# Exploring a nanobody's interface with an HTH LytTR-type domain

The target was an HTH LytTR-type domain-containing protein from a Flavobacteriales bacterium.

Target sequence: MPEQANKLEQKPQAMRTDTNGGNKERILIKANYQLVPVNLDEILFIKALSDYVIIKTTTGKYITLSTMKDMVSSLPENVFVRSHRSFIVNLDKVSAVKGSTIEIRDSEMRFSVPIGRAYKKDFKASLNAA

Starting nanobody, numbered sequentially along the chain: QVQLVESGGGLVQAGGSLRLSCAASGFTYPVWRMEWYRQAPGKEREGVASIRARGHGTRYADSVKGRFTISRDNAKNTVYLQMNSLKPEDTAVYYCNVIVLVGGDYTENYWGQGTQVTVSA

The two are predicted to dock like this:
Amino acid sequence: MPEQANKLEQKPQAMRTDTNGGNKERILIKANYQLVPVNLDEILFIKALSDYVIIKTTTGKYITLSTMKDMVSSLPENVFVRSHRSFIVNLDKVSAVKGSTIEIRDSEMRFSVPIGRAYKKDFKASLNAA
Amino acid sequence: QVQLVESGGGLVQAGGSLRLSCAASGFTYPVWRMEWYRQAPGKEREGVASIRARGHGTRYADSVKGRFTISRDNAKNTVYLQMNSLKPEDTAVYYCNVIVLVGGDYTENYWGQGTQVTVSA
């Protein structure tokens, strides 16, 4: 990480306005030259795409300039966990774990997301933690 | 052997409340998640509420948000569903689902027998 902080800081623009039971937690991302609020409870997983990440939600997808490291650090750590060099998963959307494959389900949508070898120990620890 | 015993169902008037309990015993693997599902006649079983083992990751179906509260007592291995402001549409058999991590590598589901909730107009 030899980045100069004042020159190369590329962070997701996470803005949470949550209140327990009242408002949904959201993250603000830059997409299509606009700041777009994305509800955290709609996010299924996040996937790397070159210099961008794809945020896959129940209603579609968003593409924003970010590293996986910056993206995961902007999200609640007890909910969003990195499973692979190219994937972050929403633990609340995980329906099953089978070896090195995570099944994610929300209503009619079903996806399989890998657990990378280097991530398996920490991912399993996150599954066991609250 | 694993046993799940639901209780707390019954007949209640619209606007009323019920508290469901699911007592779990016999698990040899760590519990990861406990959930409530329901199934109305002629419909598919649907998720109602879910809670992770530490009580931080709760999730609710949109139709029950603000009215139902899931909770658990880890010392008793029991999950609860407090159902307030009940509507006739909440009429269903409610099922407890306990999900464990087997060997740390995969999940298994255990289901209770169900408890009937009937909400009269």
């Amino acid at each position: 990480m030899p980045e100069q902080a004042n020159k190369l800081e590329q962070k997701p623009q996470a803005m949470r306005t949550d209140t327990n039971g009242g408002n949904k937690e959201r993250i603000l991302i830059k997409a299509n030259y606009q700041l777009v609020p994305v509800n955290l409870d709609e996010i299924l997983f996040i996937k790397a795409l070159s210099d961008y990440v794809i945020i896959k939600t129940t209603t579609g997808k968003y593409i924003t300039l970010s590293t996986m490291k910056d993206m995961v650090s902007s999200l609640p750590e007890n909910v969003f966990v990195r499973s692979h060099r190219s994937f972050i998963v929403n633990l609340d959307k995980v329906s099953a774990v089978k070896g090195s494959t995570i099944e994610i389900r929300d209503s009619e949508m079903r996806f399989s997301v890998p657990i990378g070898r280097a991530y398996k120990k920490d991912f399993k620890a996150s599954l066991n933690a609250a | 052997q694993v046993q799940l015993v639901e209780s707390g169902g019954g007949l209640v008037q619209a606007g009323g409340s019920l508290r469901l309990s699911c007592a779990a015993s016999g698990f040899t693997y760590p519990v990861w998640r406990m959930e409530w599902y329901r199934q109305a006649p002629g419909k598919e079983r649907e998720g109602v509420a879910s809670i992770r083992a530490r009580g931080h990751g709760t999730r609710y179906a949109d139709s029950v948000k603000g009215r139902f509260t899931i909770s658990r007592d880890n010392a008793k291995n029991t999950v609860y569903l407090q159902m307030n402001s009940l509507k006739p549409e909440d009429t269903a058999v409610y099922y407890c689902n306990v999900i464990v991590l087997v060997g740390g590598d995969y999940t298994e589901n255990y289901w209770g027998q169900g408890t009937q909730v009937t909400v009269s107009a």

Structures and binding changes alike reflect a prediction model's assessment of each variant, and none was measured.

## 1. R54L

The first mutant, R54L, came out as a predicted loss against the starting design. Arg54, in the nanobody's CDR2 loop, had rested against Ala130, the last residue of the target sequence. With leucine there, the model found no reliable binding arrangement. A shorter, branched hydrocarbon may be a poor replacement for a long, flexible, charged side chain at this spot.

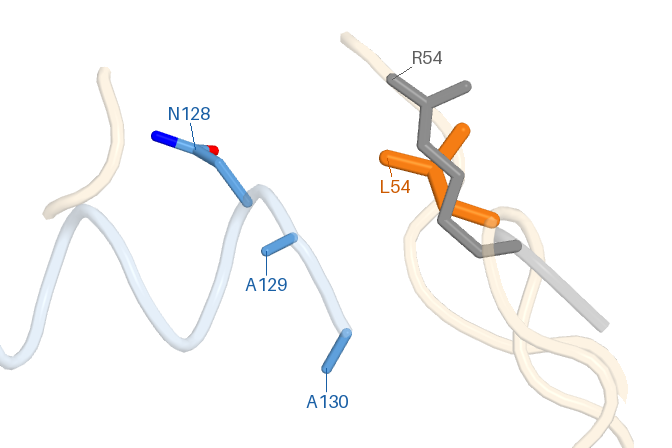
R54L beside target Asn128, Ala129 and Ala130, with the old side chain in gray, the new one in orange and target residues in blue. Throughout, dashed lines are the polar contacts of just the one model drawn; some don't hold up in repeat predictions, and the text doesn't count them.

## 2. R52I

If R52I were made, binding would probably be compromised. Arg52, also in CDR2, had formed a salt bridge with the target's Asp92 and a hydrogen bond to the backbone of its Asn78. An isoleucine side chain can do neither, which may explain why the complex became uncertain.

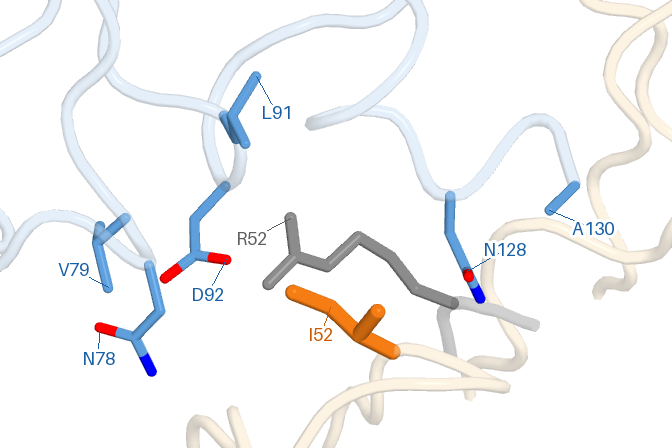
R52I with target Asn78, Leu91, Asp92 and Ala130.

## 3. R52H

With R52H, predicted affinity fell below that of the starting design, still the best so far. Histidine can form hydrogen bonds, but it is shorter than arginine and may not have reached the target's Asn78 and Asp92. No dependable pose emerged to test that idea.

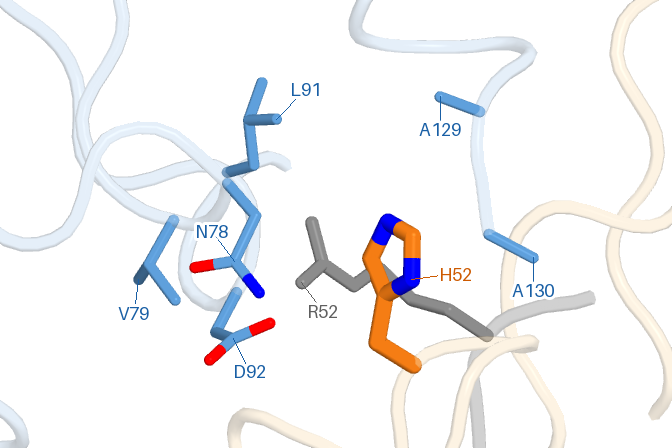
R52H near target Asn78, Val79, Leu91 and Asp92.

## 4. D105Y

Versus the best design so far, D105Y was probably an equally good binder. Asp105, in CDR3, had made a salt bridge with Lys124 on a target helix. Tyrosine instead lay against the target's Val97, Gly99, Ile115, Lys120 and Lys124, and hydrogen-bonded to the Gly99 backbone.

Elsewhere, the nanobody's Gly104 gained a backbone hydrogen bond to target Asn128, while its Glu44 came near the like-charged target Glu108. The gains and costs apparently balanced, and the substitution was not kept.

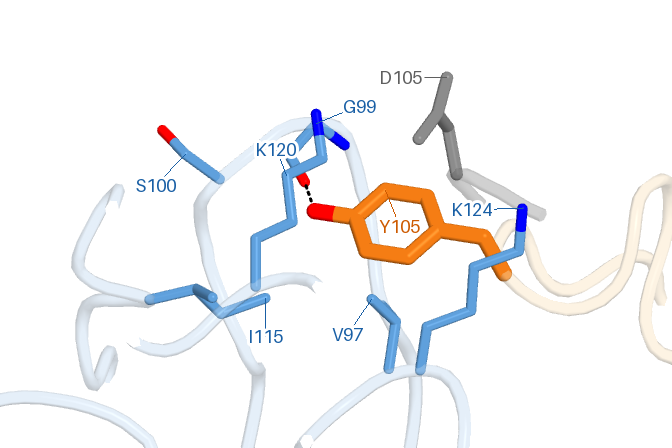
D105Y among target Val97, Gly99, Ile115, Lys120 and Lys124.

## 5. D105R

For D105R, the computed verdict was a loss. The salt bridge to target Lys124 was no longer possible, and the model could not place the nanobody with confidence. Since neutral tyrosine had been tolerated, the likelier problem was bringing a positive charge near the target's Lys120 and Lys124.

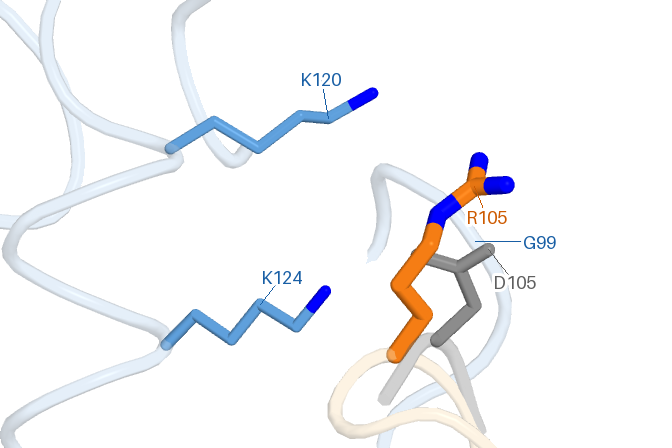
D105R alongside target Gly99, Lys120 and Lys124.

## 6. R54Y

Making R54Y would be expected to weaken binding. Arginine's contact with target Ala130 gave way to an unresolved complex, as it had with leucine. Both replacements removed the positive charge and put bulk closer to the backbone, so either charge or shape could have been responsible.

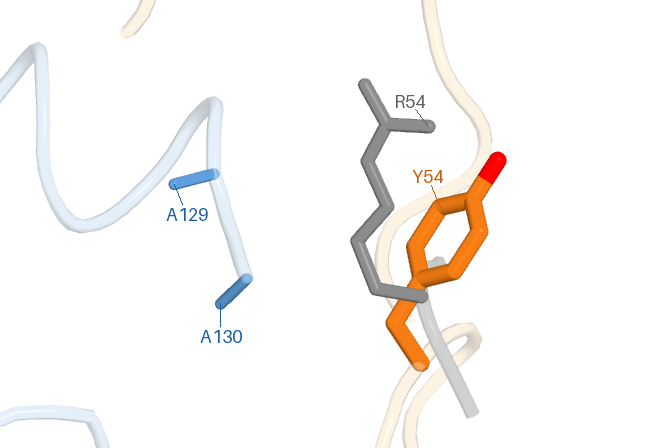
R54Y next to target Ala129 and Ala130.

## 7. R52Q

R52Q left modelled affinity diminished relative to the best design so far. Glutamine is polar and flexible, but it has less reach than the arginine that had linked target Asn78 and Asp92. The pose was again unreliable, suggesting that hydrogen-bonding ability alone was not enough here.

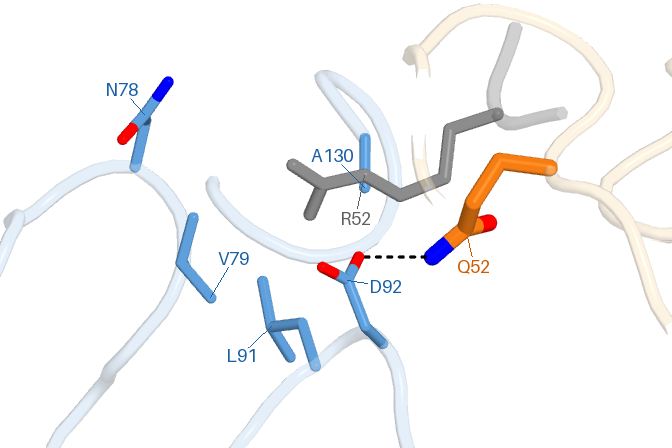
R52Q with target Asn78, Leu91 and Asp92.

## 8. L101F

Compared with the best design so far, L101F was probably the weaker binder. Leu101, in CDR3, had nestled against Leu127 and Asn128 on a target helix. Phenylalanine is also hydrophobic, yet it gave no convincing complex. Its larger, flat ring may not have fitted the space that leucine occupied.

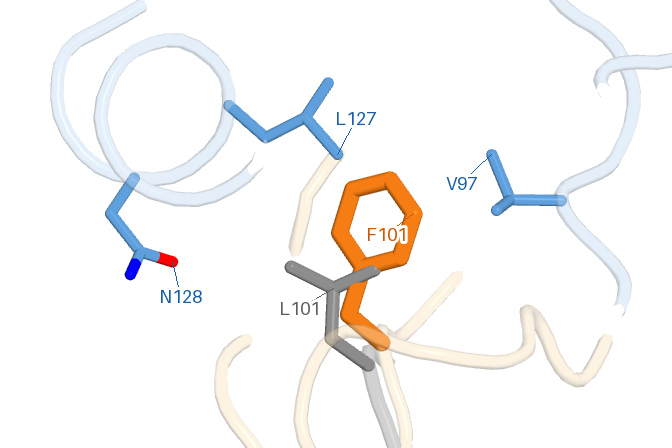
L101F facing target Val97, Leu127 and Asn128.

## 9. N109T

N109T registered as a predicted gain and became the best design so far. Neither asparagine nor threonine at this CDR3 position made lasting contact with the target, so the contacts did not explain the result. Threonine favors extended backbone shapes and might have steadied the loop, but that is only a guess.

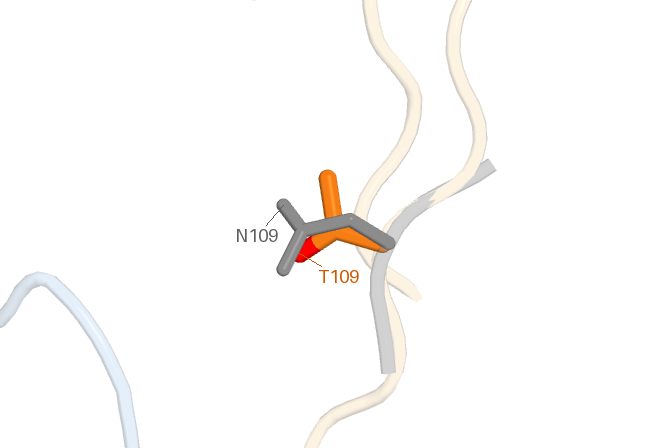
N109T, with no target residue close enough to be drawn.

## 10. G104F

Adding G104F to the N109T design would probably compromise binding severely. Gly104, in CDR3, had only grazed the target's Lys124 and Asn128, but with phenylalanine the model no longer settled on a pose. Glycine takes little room and allows turns that other residues resist, and either property could have mattered.

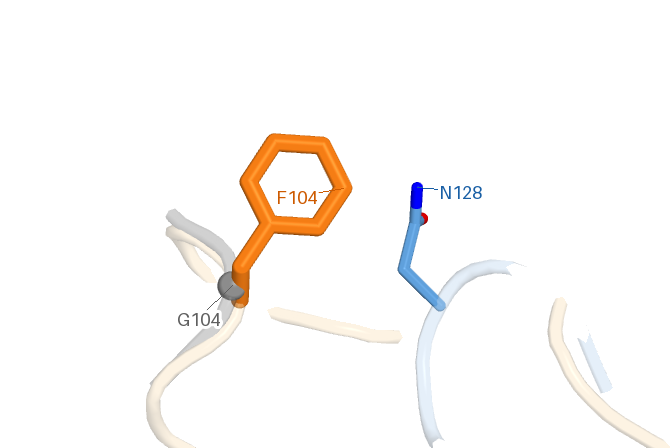
G104F beside target Asn128.

## 11. L101Y

With L101Y, predicted affinity dropped far below that of the best design so far. Leucine's snug contact with target Leu127 and Asn128 was replaced by an uncertain arrangement. Like phenylalanine, tyrosine may have been too bulky, and its hydroxyl offered no apparent compensation.

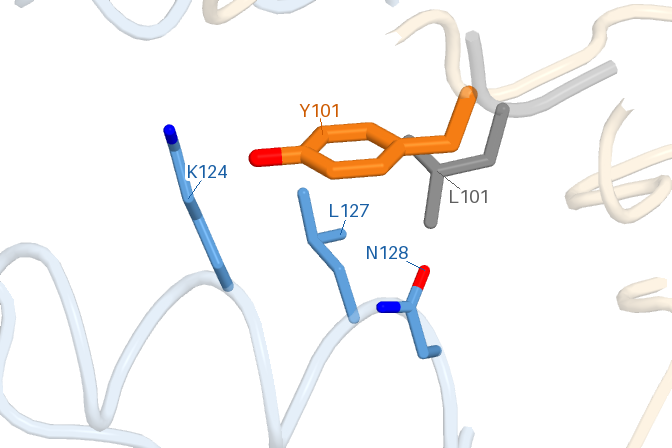
L101Y near target Lys124, Leu127 and Asn128.

## 12. T107I

Against the best design so far, T107I was probably a much weaker binder. Thr107, in CDR3, had lain against Val97 on a target strand, pairing backbone to backbone and also hydrogen-bonding to that backbone through its side chain. Isoleucine keeps threonine's branching but is larger and has no hydroxyl. Losing that hydrogen bond plausibly contributed to the lack of a trustworthy pose.

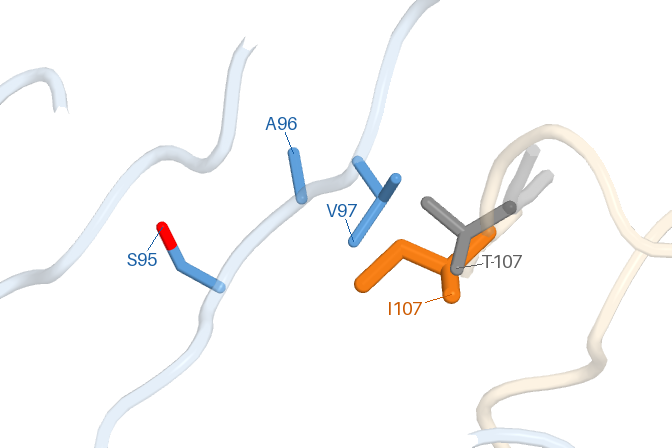
T107I along target Ser95, Ala96 and Val97.

## 13. L101R

The computed verdict on L101R was a large loss, with no well-defined complex. Arginine brought a long, charged side chain to the place where leucine had met target Leu127 and Asn128, not far from the positive Lys124. Together with the aromatic mutants, this suggested a site suited to a compact aliphatic residue.

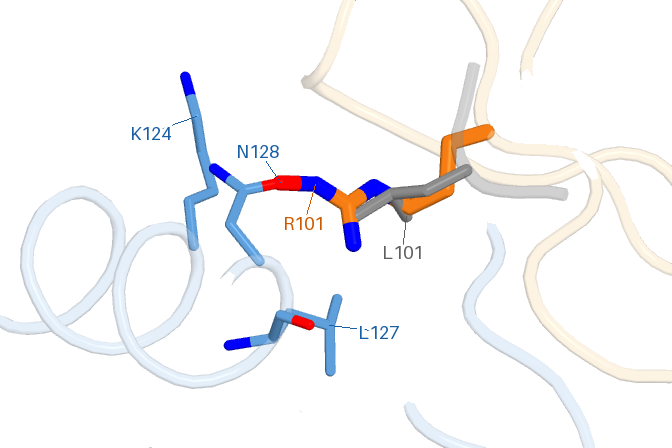
L101R with target Lys124, Leu127 and Asn128.

## 14. Y106R

If Y106R were made, binding would probably be improved, and it joined N109T in the best design so far. Tyrosine and arginine at this CDR3 position both merely brushed the target's Val97 and Lys98. The new contact appeared nearby, where the nanobody's Gly103 gained a backbone hydrogen bond to target Lys124. The benefit may therefore have come indirectly, through the way the loop sat.

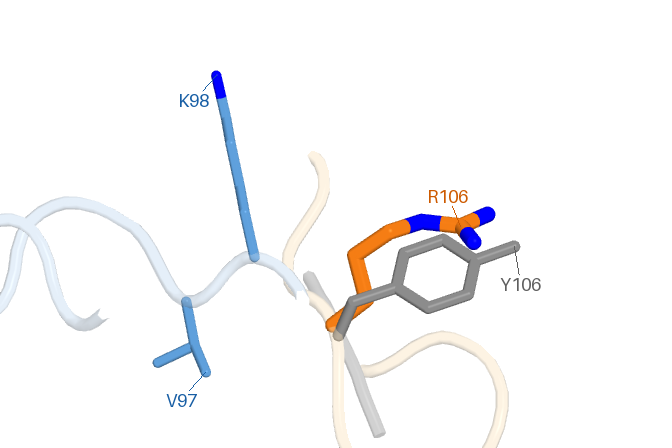
Y106R beside target Val97 and Lys98.

## 15. G104D

G104D sharply diminished predicted affinity relative to the Y106R/N109T design. In that design, the Gly104 backbone hydrogen-bonded to target Asn128. Aspartate might have paired with the neighboring target Lys124, but no credible pose was found. With two very different side chains faring badly, glycine's small size or backbone freedom seemed the likely requirement.

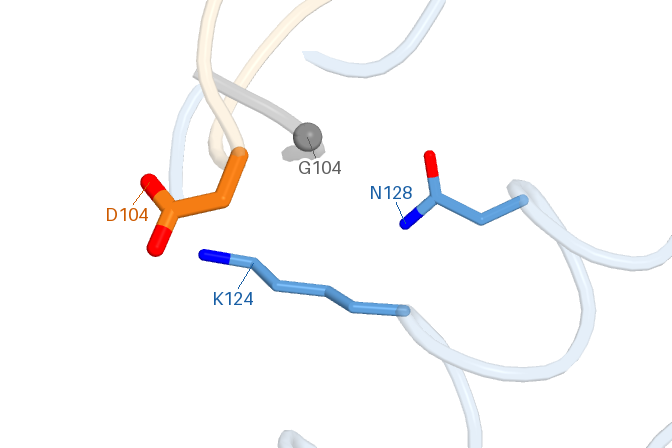
G104D near target Lys124 and Asn128.

## 16. R52Y

Versus the best design so far, R52Y was probably a much stronger binder, and it was carried forward. Arg52 had held its salt bridge to target Asp92 and its bond to the Asn78 backbone, and by now also touched Ala130. Tyrosine kept the Ala130 contact and hydrogen-bonded to Asp92 and to the backbones of Leu91 and Asp92.

Other nanobody residues gained contacts too. Trp32 reached target Ala130, Arg54 paired with the Ala130 backbone, and Glu44 hydrogen-bonded to target Ser107.

A positive charge was evidently not essential at position 52. Tyrosine may have combined reach with a hydrogen-bonding tip in a way that isoleucine, histidine and glutamine could not, although those were tried before the CDR3 substitutions were in place.

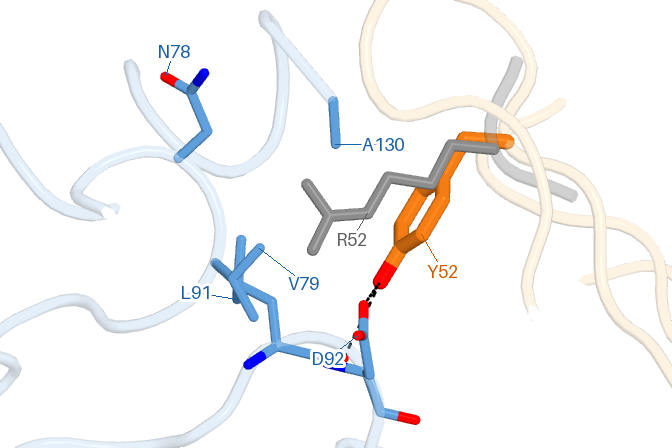
R52Y among target Asn78, Val79, Leu91, Asp92 and Ala130.

## 17. R54K

R54K came out neutral in the prediction, so arginine stayed. Like Arg54 in the best design so far, lysine hydrogen-bonded to the target's Asn128 backbone, paired backbone to backbone with Ala130 and leaned on that residue. It also touched target Ala129. Set beside the earlier leucine and tyrosine mutants, this suggested a preference for a long, flexible, positive side chain.

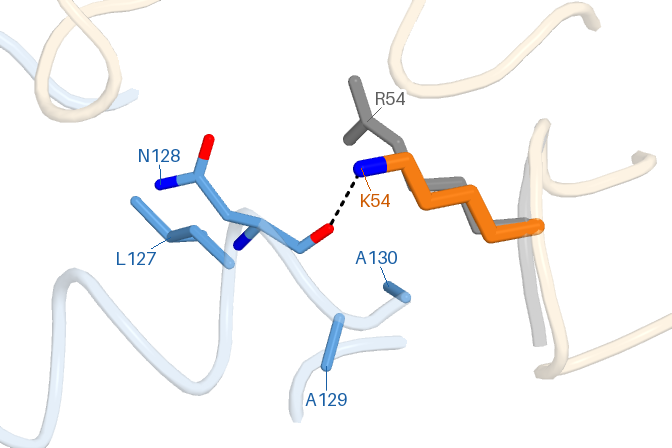
R54K with target Leu127, Asn128, Ala129 and Ala130.

## The resulting design

The best design overall was R52Y/Y106R/N109T. It had a confidently modelled interface and was predicted to bind far better than the starting nanobody.

Final sequence: QVQLVESGGGLVQAGGSLRLSCAASGFTYPVWRMEWYRQAPGKEREGVASIYARGHGTRYADSVKGRFTISRDNAKNTVYLQMNSLKPEDTAVYYCNVIVLVGGDRTETYWGQGTQVTVSA

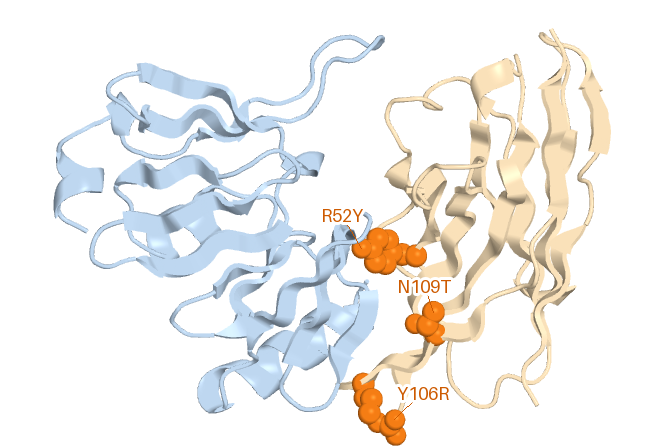
The final complex, with the target in pale blue, the nanobody in pale orange and the side chains that differ from the start as orange spheres.

## What this target wants from a binder

The predictions favored a binder that supplies hydrogen bonds to the target's backbone and packs against its last few residues. Around target Leu91 and Asp92, tyrosine was the best residue tried at nanobody position 52. It was supported by Arg59, which formed a salt bridge with Asp92, and Arg33, which bonded to the backbones of target Leu91 and Val94. Nanobody Trp32 covered target Val94, Leu127 and Ala130, while Gly55 and His56 paired with the Ala130 backbone. Those supporting positions were never varied. Position 54, also beside Ala130, suited arginine or lysine.

In CDR3, the predictions favored compact, hydrophobic Leu101 against target Leu127 and Asn128, glycine at 104, and hydroxyl-bearing Thr107 along target Val97. Position 105 accepted aspartate or tyrosine, and in the final model Asp105 simply packed against target Lys124. Arg106 and Thr109 helped despite little or no direct contact.

The substitutions to avoid, by these predictions, were aromatic rings or arginine at 101, phenylalanine or aspartate at 104, arginine at 105 and isoleucine at 107. In CDR2, they were leucine or tyrosine at 54, and isoleucine, histidine or glutamine at 52.